Biochemist: A tryptophan stands out on a helix of our target, a DUF3791 domain-containing protein from an unclassified Fibrobacter.

The target reads: MAVKCMSHDLDYRKTHLAVAAIENAALKLGVDSADLFARLQKYGIVKDGLFSFYEELHTQSLDWVSDFIIESLQNREAREV

The starting nanobody reads: EVQLVESGGGLVQAGGSLRLSCAASGFTYEPLFVTWYRQAPGKEREWVAAITLGGSTNYADSVKGRFTISRDNSKNTVYLQMNSLKPEDTAVYYCNVAYLDDDGRFKKYWGQGTQVTVSS

The predicted pose of the binder on its target:
């Protein structure tokens, strides 16, 4: 029970951060959140960025995390020719 | 080869100031964000300040108004200006950088740390 609760709790917190930050980023960009999610997924920003950096990100404001998302996406799209 | 060099630590009297530097080299691209952490003996590491590539900043409550994080992207260097230092700021300060490598993979690096000691 305790082990399951801790693991499940962490996964919920990672998902909550990601959903909140992506929705806020979509609002800031003026785009549809589902379209933004697809663009982020293409470059691994959700799994390899938001989830992998959870410890660094979860202590930050939502706007700061959203800025990280936007800047990461713009950086990756600018590198694509 | 990627390198991350912290500097600027030292011994200072309470009320004094120090400027820490986190210089990154060997990156093809600028770091996506940089976070300063600190760890005092016998305590857990805690975040202090963070800055994104575009300059968005955030601070721990314990340092707001006293510490300023900034970056100079032309030098690939992040600074932590620490003013009005207190004995409780005594710790090893680490920078942590997140960046995107040439293969498009997210990477993070930790510096080796720089000691800050604030005497009363």
């Amino acid at each position: 029970m305790a082990v399951k609760c801790m693991s499940h709790d962490l996964d919920y917190r990672k998902t909550h951060l990601a959903v909140a930050a992506i929705e806020n980023a979509a609002l800031k960009l003026g785009v549809d959140s589902a379209d933004l999610f697809a663009r982020l997924q293409k470059y691994g920003i959700v799994k390899d960025g938001l989830f992998s950096f959870y410890e660094e990100l979860h202590t930050q404001s939502l706007d700061w995390v959203s800025d990280f998302i936007i800047e990461s996406l713009q950086n990756r799209e600018a590198r694509e020719v | 080869e990627v390198q991350l060099v912290e500097s600027g630590g030292g011994l200072v009297q309470a009320g004094g100031s120090l400027r820490l530097s986190c210089a990154a080299s060997g990156f093809t691209y600028e770091p996506l964000f940089v976070t300063w952490y600190r760890q005092a003996p016998g305590k857990e590491r805690e975040w202090v300040a963070a800055i994104t590539l575009g300059g968005s900043t955030n601070y721990a409550d314990s340092v707001k108004g006293r510490f300023t994080i900034s970056r100079d992207n032309s030098k690939n260097t992040v600074y932590l200006q620490m003013n009005s230092l207190k004995p409780e700021d005594t710790a090893v300060y680490y920078c942590n950088v997140a960046y995107l490598d040439d293969d498009g993979r997210f990477k993070k690096y930790w510096g080796q740390g720089t000691q800050v000691t604030v005497s009363s």

Numbering each chain sequentially, without an antibody scheme, how do they meet?

Structural biologist: Every structure and binding outcome here comes from computation, not from experiment. That tryptophan, target Trp64, meets the binder's CDR2 loop and Phe33 of CDR1. CDR2 also hydrogen-bonds to target Gln60, Asp67 and Glu71, while CDR3 covers target Phe53 and reaches the target's Arg76 and Arg79.

Biochemist: What does Ser56→Asn do in the binder's CDR2?

Structural biologist: Computed binding goes down sharply. Ser56 hydrogen-bonds to target Asp67 and, through its backbone, to target Trp64. The variant cannot be placed reliably, so I can only infer that asparagine is too large here.

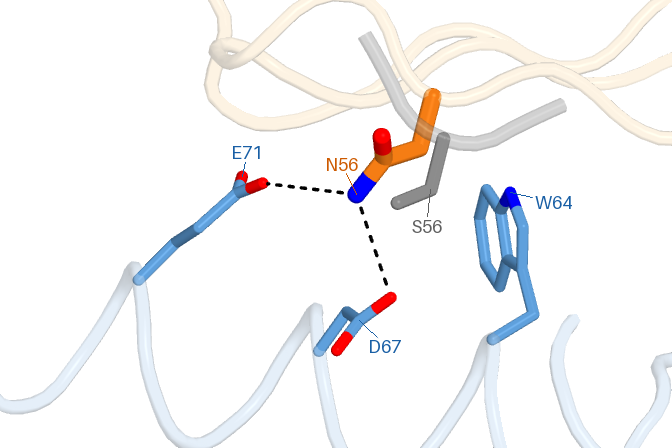
Ser56→Asn, with the old side chain gray, the new one orange, and target Trp64, Asp67 and Glu71 blue. Here and below, any dashes link polar atoms that lie close in one sampled model; a bond that most other predictions lack is treated as absent in the text.

Biochemist: And Tyr29→Asn + Phe33→Pro + Asn58→Leu?

Structural biologist: It goes far down in computed binding, with no trustworthy arrangement. Originally, Tyr29 rests against target Arg79, Asn58 hydrogen-bonds to target Gln60, and Phe33 nestles among target Phe53, Glu56, Leu57, Trp64 and Phe68. Disturbing any of these could be responsible.

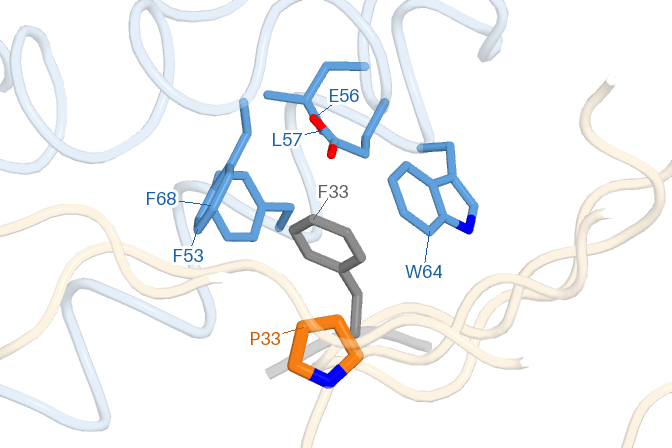
Phe33→Pro, laid onto the earlier pose, among target Phe53, Leu57, Trp64 and Phe68.

Biochemist: What about Phe33→Leu alone?

Structural biologist: Computed binding goes down. Leucine keeps target Trp64 and Phe68 but loses target Phe53, Glu56 and Leu57, and CDR2 gives up some backbone hydrogen bonds. New contacts elsewhere do not compensate. Leucine seems too small to span this patch.

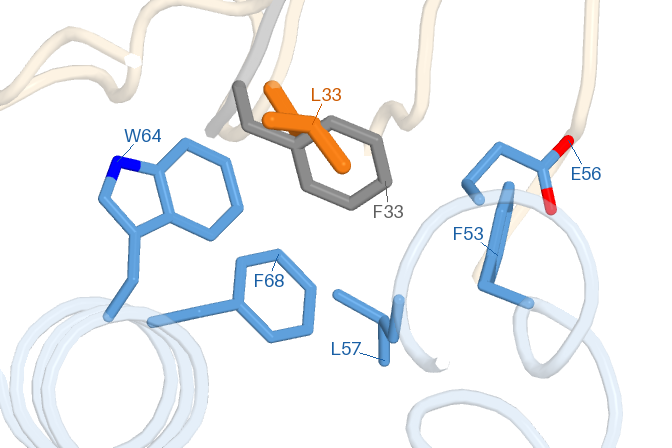
Phe33→Leu among target Phe53, Glu56, Leu57, Trp64 and Phe68.

Biochemist: How does Leu32→Trp + Phe33→Asn + Asn58→Thr fare?

Structural biologist: Computed binding goes down steeply, and the docking is uncertain. Leu32 originally touches target Phe68. Added bulk there, a polar residue replacing the neighboring ring, or a shorter reach toward target Gln60 might each hurt.

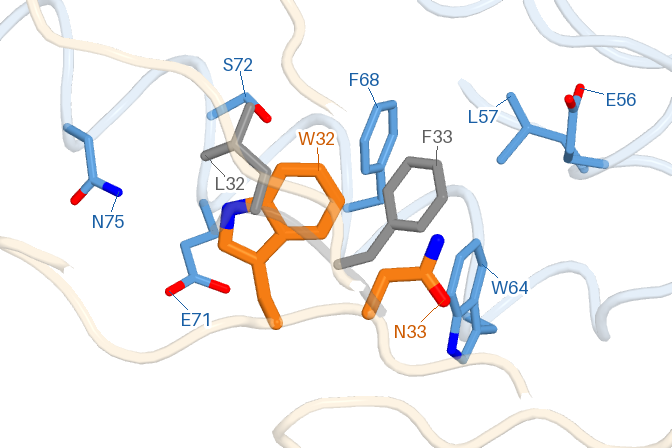
Leu32→Trp + Phe33→Asn near target Trp64, Phe68 and Glu71.

Biochemist: Take Ser56→His + Asp101→Tyr + Lys108→Glu.

Structural biologist: Computed binding goes a long way down, leaving no dependable structure. Asp101 only grazes target Arg79, but Lys108 forms a salt bridge with target Glu56, which glutamate would probably repel. Histidine may also crowd serine's site; the effects cannot be separated.

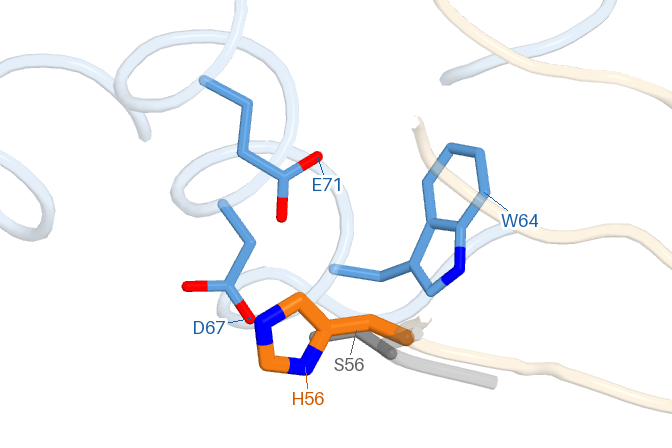
Ser56→His beside target Trp64, Asp67 and Glu71.

Biochemist: What happens with Phe33→Tyr + Ile51→Val + Asn58→Gln?

Structural biologist: Computed binding goes down heavily, conservative as these look, and no credible placement emerges. Ile51 has only marginal contact with target Trp64, so I suspect the more engaged positions, 33 and 58.

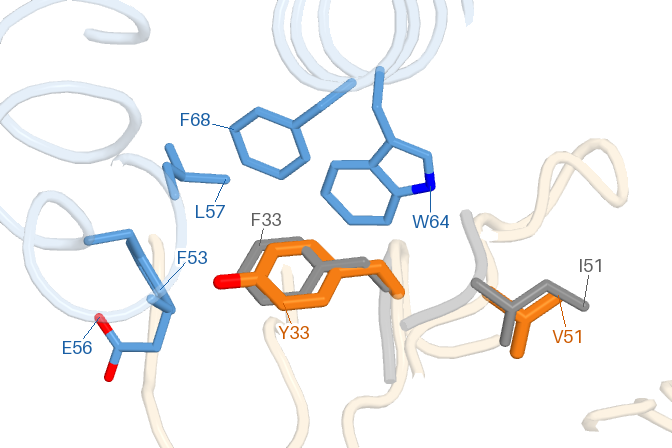
Phe33→Tyr + Ile51→Val near target Phe53, Trp64 and Phe68.

Biochemist: And Phe33→Tyr by itself?

Structural biologist: That suffices for computed binding to go far down. There is no reliable complex to inspect, but tyrosine adds only a hydroxyl, suggesting that this largely hydrophobic pocket lacks room or a hydrogen-bond partner for it.

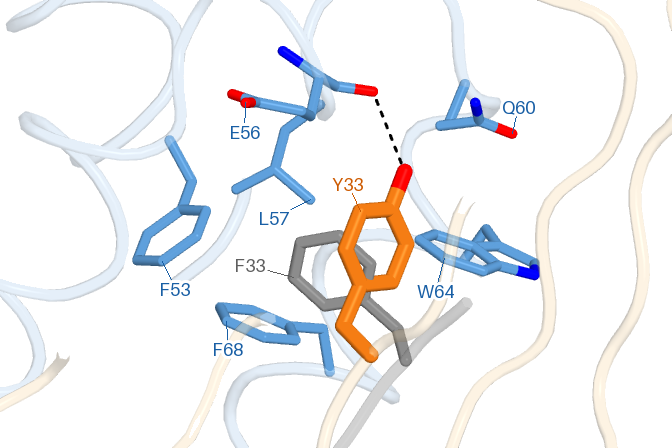
Phe33→Tyr among target Phe53, Leu57, Gln60, Trp64 and Phe68.

Biochemist: In CDR3, what does Lys107→Ala do?

Structural biologist: Computed binding goes up, and this variant replaces the starting design as the current lead. Either residue merely brushes target Phe53. Binder Leu53 gains contact with target Asn75, but the local contacts do not explain the improvement.

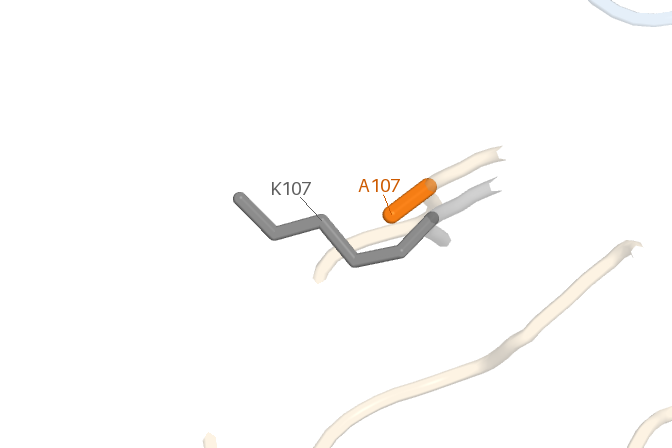
Lys107→Ala, with no target residue close enough to draw.

Biochemist: On that background, Tyr29→Phe?

Structural biologist: Computed binding goes down. Tyrosine lies against target Arg79, whereas phenylalanine finds no lasting contact. Binder Leu100 also loses its backbone hydrogen bond to that arginine, so the hydroxyl may help organize this corner.

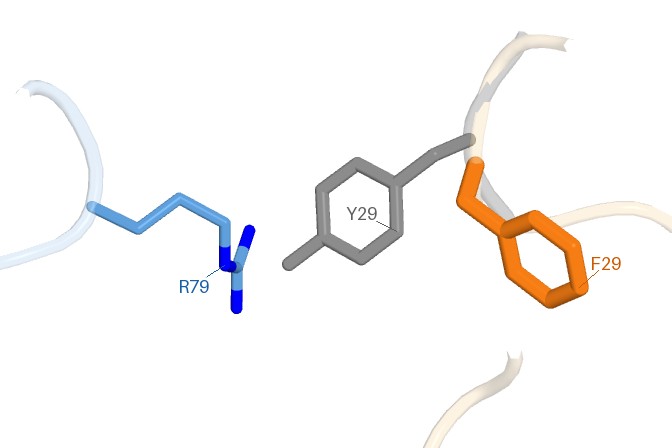
Tyr29→Phe beside target Arg79.

Biochemist: What about Gly104→Asp in CDR3?

Structural biologist: Here computed binding goes up. Glycine scarcely reaches target Arg76 in the current lead, while aspartate forms a salt bridge with it, the likely source of the gain. Asp104 is carried forward with Ala107.

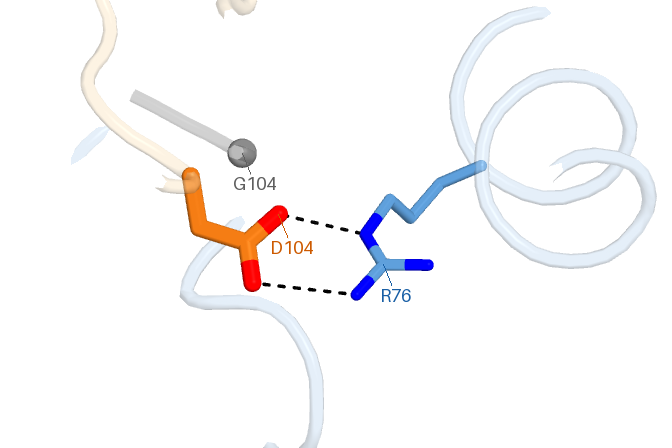
Gly104→Asp beside target Arg76.

Biochemist: Then Asp104→Gly + Ala107→Val + Lys108→Arg?

Structural biologist: Computed binding holds about level, so the current lead stays. The bridge to target Arg76 disappears, valine remains peripheral, and arginine preserves lysine's bonds to target Glu56 and the backbone of target Ser52. The other changes may offset the lost bridge, though the contacts do not show how.

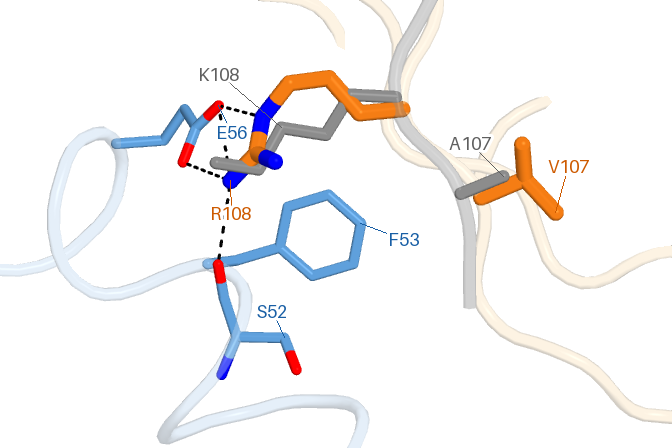
Ala107→Val + Lys108→Arg near target Ser52, Phe53 and Glu56.

Biochemist: And Asp102→Glu?

Structural biologist: Computed binding is essentially unchanged, and the change is not kept. Neither acid engages the target consistently from this part of CDR3.

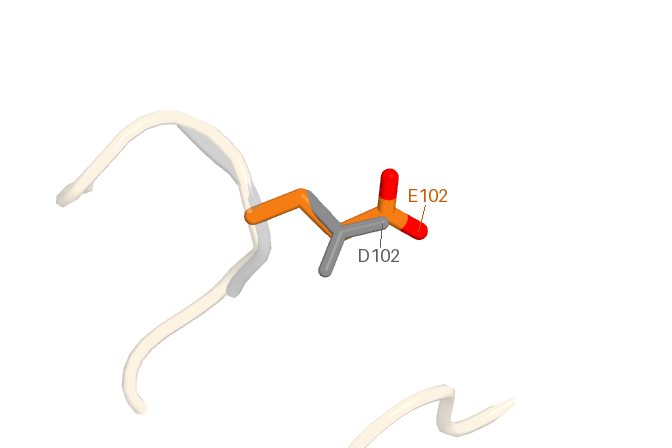
Asp102→Glu, with no target residue near enough to show.

Biochemist: How about Phe33→Tyr + Ile51→Val + Phe106→Val?

Structural biologist: Computed binding goes down drastically, without a convincing fit. Phe106 normally spreads across target Gly44, Ile45, Asp48, Gly49 and Phe53, a surface valine would struggle to cover. But Tyr33 is already damaging alone, so the cost of Val106 is unknown.

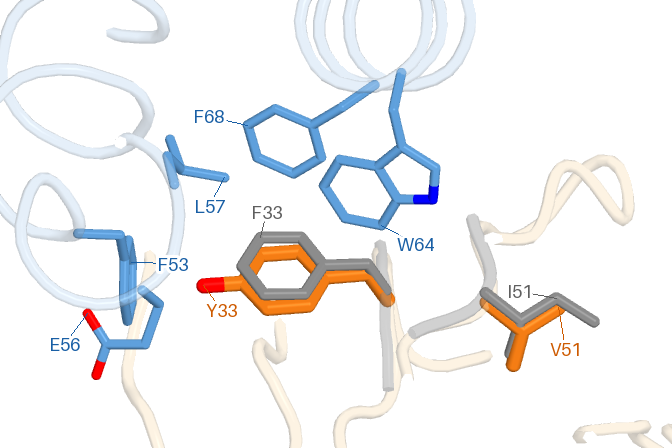
Phe33→Tyr + Ile51→Val by target Phe53, Leu57, Trp64 and Phe68.

Biochemist: What comes of Gly54→Arg + Asn58→Tyr + Leu100→Glu?

Structural biologist: Computed binding goes far down, and the geometry is unresolved. In the current lead, Gly54's backbone bonds to target Glu71, Asn58 lies against target Trp64, and Leu100 touches target Arg76 and Arg79. Bulk in CDR2 is a plausible culprit, but no change is isolated.

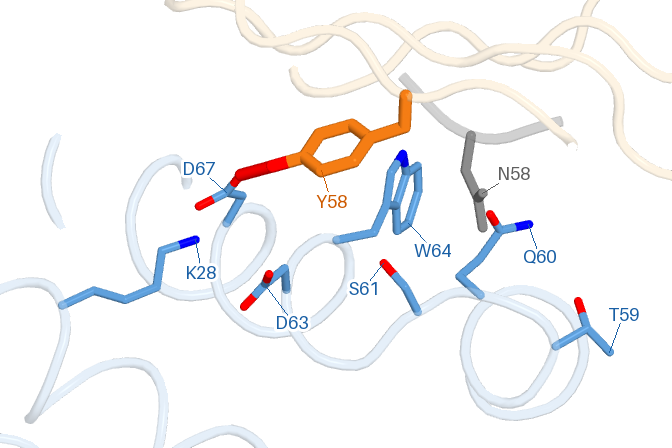
Asn58→Tyr near target Thr59, Gln60, Ser61 and Trp64.

Biochemist: And Ile51→Phe + Gly54→Ala + Thr57→Ser, all in CDR2?

Structural biologist: Again computed binding goes down sharply, with no secure placement. Ile51 and Thr57 only skim target Trp64. Losing glycine's flexibility or enlarging residue 51 might distort the backbone that meets target Glu71.

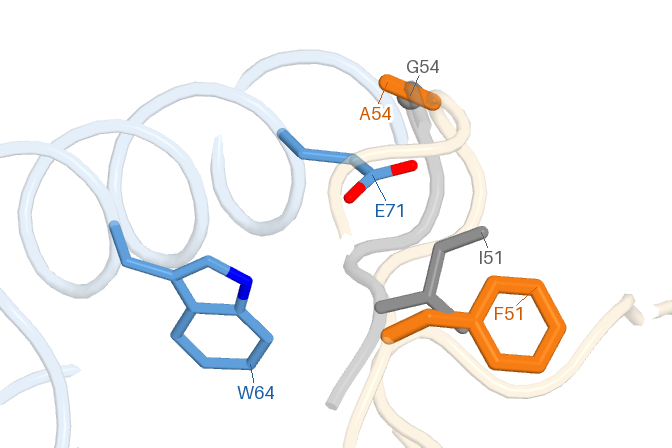
Ile51→Phe + Gly54→Ala near target Trp64 and Glu71.

Biochemist: What does Tyr29→Phe do now that the binder has Asp104?

Structural biologist: Computed binding goes down here too. Target Arg79 again loses the ring contact and the hydrogen bond from binder Leu100. It gains a salt bridge with binder Asp104, apparently not enough to compensate.

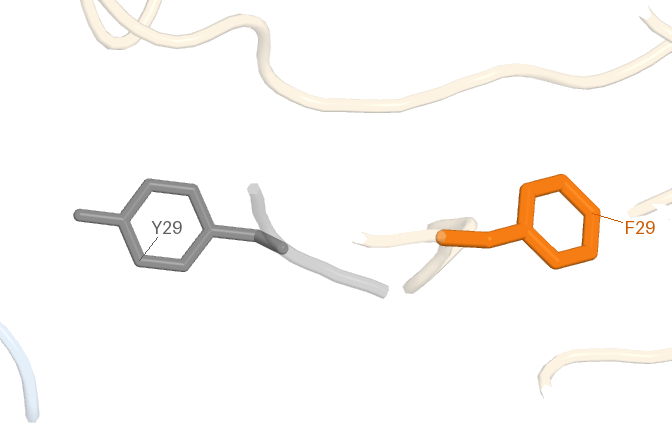
Tyr29→Phe, with the old binder laid onto the new pose and no target residue close enough to draw.

Biochemist: And Phe33→Arg?

Structural biologist: Computed binding goes down severely, and the complex cannot be modelled with confidence. Although target Glu56 is nearby, the ring's other neighbors are hydrophobic, and burying a charge among them is probably costly.

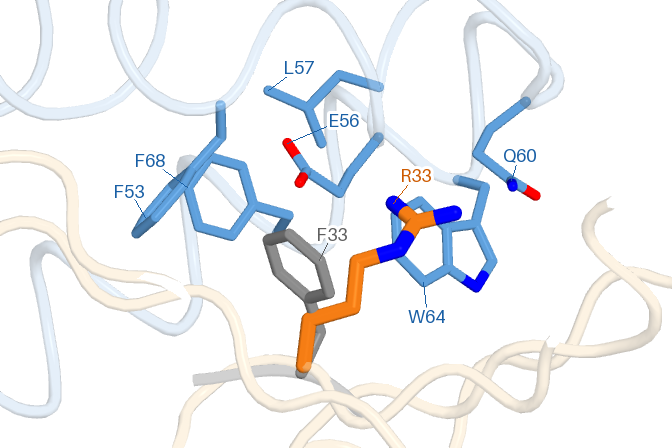
Phe33→Arg, laid onto the earlier pose, among target Phe53, Glu56, Trp64 and Phe68.

Biochemist: What about Leu100→Asp + Asp102→Glu + Ala107→Lys?

Structural biologist: Computed binding goes up, making this the current lead. Asp100 keeps leucine's contacts with target Arg76 and Arg79 and adds salt bridges to both, while binder Asp104 now bridges to both as well. Glu102 makes no stable contact, and the restored Lys107 stays marginal. Charge pairing is the likeliest explanation, though Asp100 is never tested alone.

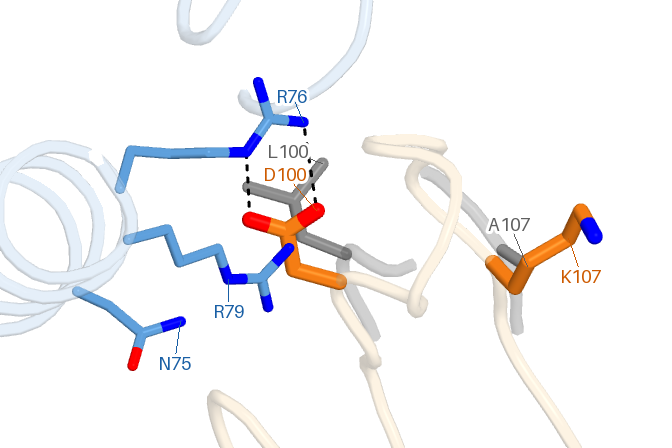
Leu100→Asp + Ala107→Lys with target Asn75, Arg76 and Arg79.

Biochemist: And Leu32→Met in CDR1?

Structural biologist: Computed binding goes down by a wide margin. Methionine keeps leucine's contacts with target Phe68 and Ser72 and adds target Glu71 and Asn75, while binder Lys108 loses its hydrogen bond to target Ser52. That hardly explains so large a drop, but touching more residues evidently need not help.

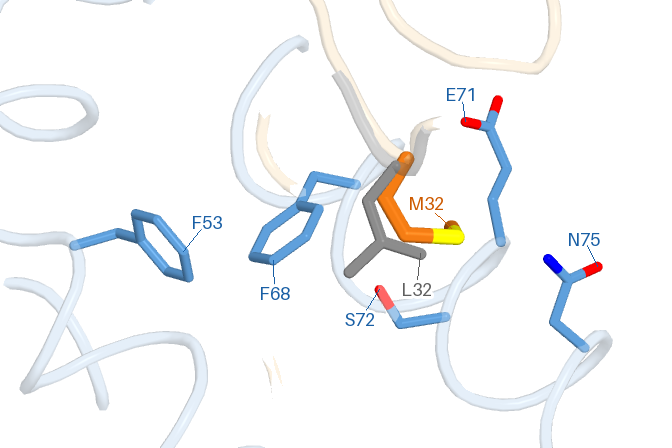
Leu32→Met near target Phe68, Glu71, Ser72 and Asn75.

Biochemist: Which design comes out best overall?

Structural biologist: The one carrying Leu100→Asp + Asp102→Glu + Gly104→Asp, with position 107 back at lysine. Its computed binding is far above the start's, and its interface is predicted with confidence.

It reads: EVQLVESGGGLVQAGGSLRLSCAASGFTYEPLFVTWYRQAPGKEREWVAAITLGGSTNYADSVKGRFTISRDNSKNTVYLQMNSLKPEDTAVYYCNVAYDDEDDRFKKYWGQGTQVTVSS

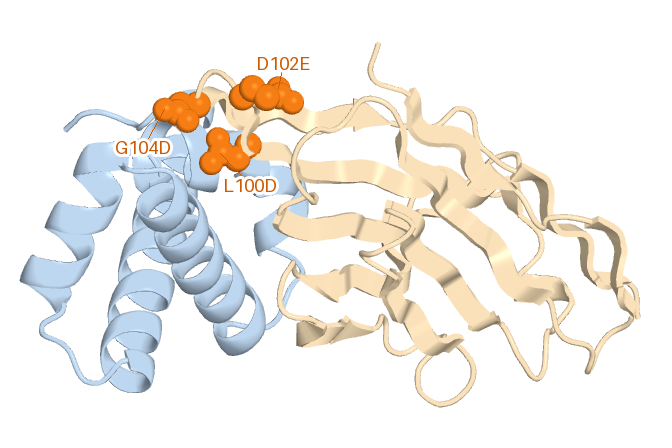
The whole final complex, target pale blue and binder pale orange, with side chains that differ from the start as orange spheres.

Biochemist: So what does this target want from a binder?

Structural biologist: The predictions favor a hydrophobic center with matched charges around it. Binder Phe33 suits the pocket beside target Trp64 better than leucine, tyrosine or arginine. Nearby, position 32 prefers leucine to methionine, and 29 prefers tyrosine to phenylalanine.

In CDR2, they favor keeping Thr52, Gly54, Ser56 and Asn58, compact residues that hydrogen-bond to target Glu71, Asp67 and Gln60, although only Ser56 is tested alone. Framework Trp47 covers target Thr59 and Gln60 but is never varied.

In CDR3, they favor aspartates at 100 and 104 facing target Arg76 and Arg79, while retaining Phe106 against target Phe53 and a positive side chain at 108 for target Glu56. Binder positions 102 and 107 look more permissive. The changes to avoid, by these predictions, are replacing Phe33, disturbing its CDR1 neighbors and adding bulk to CDR2.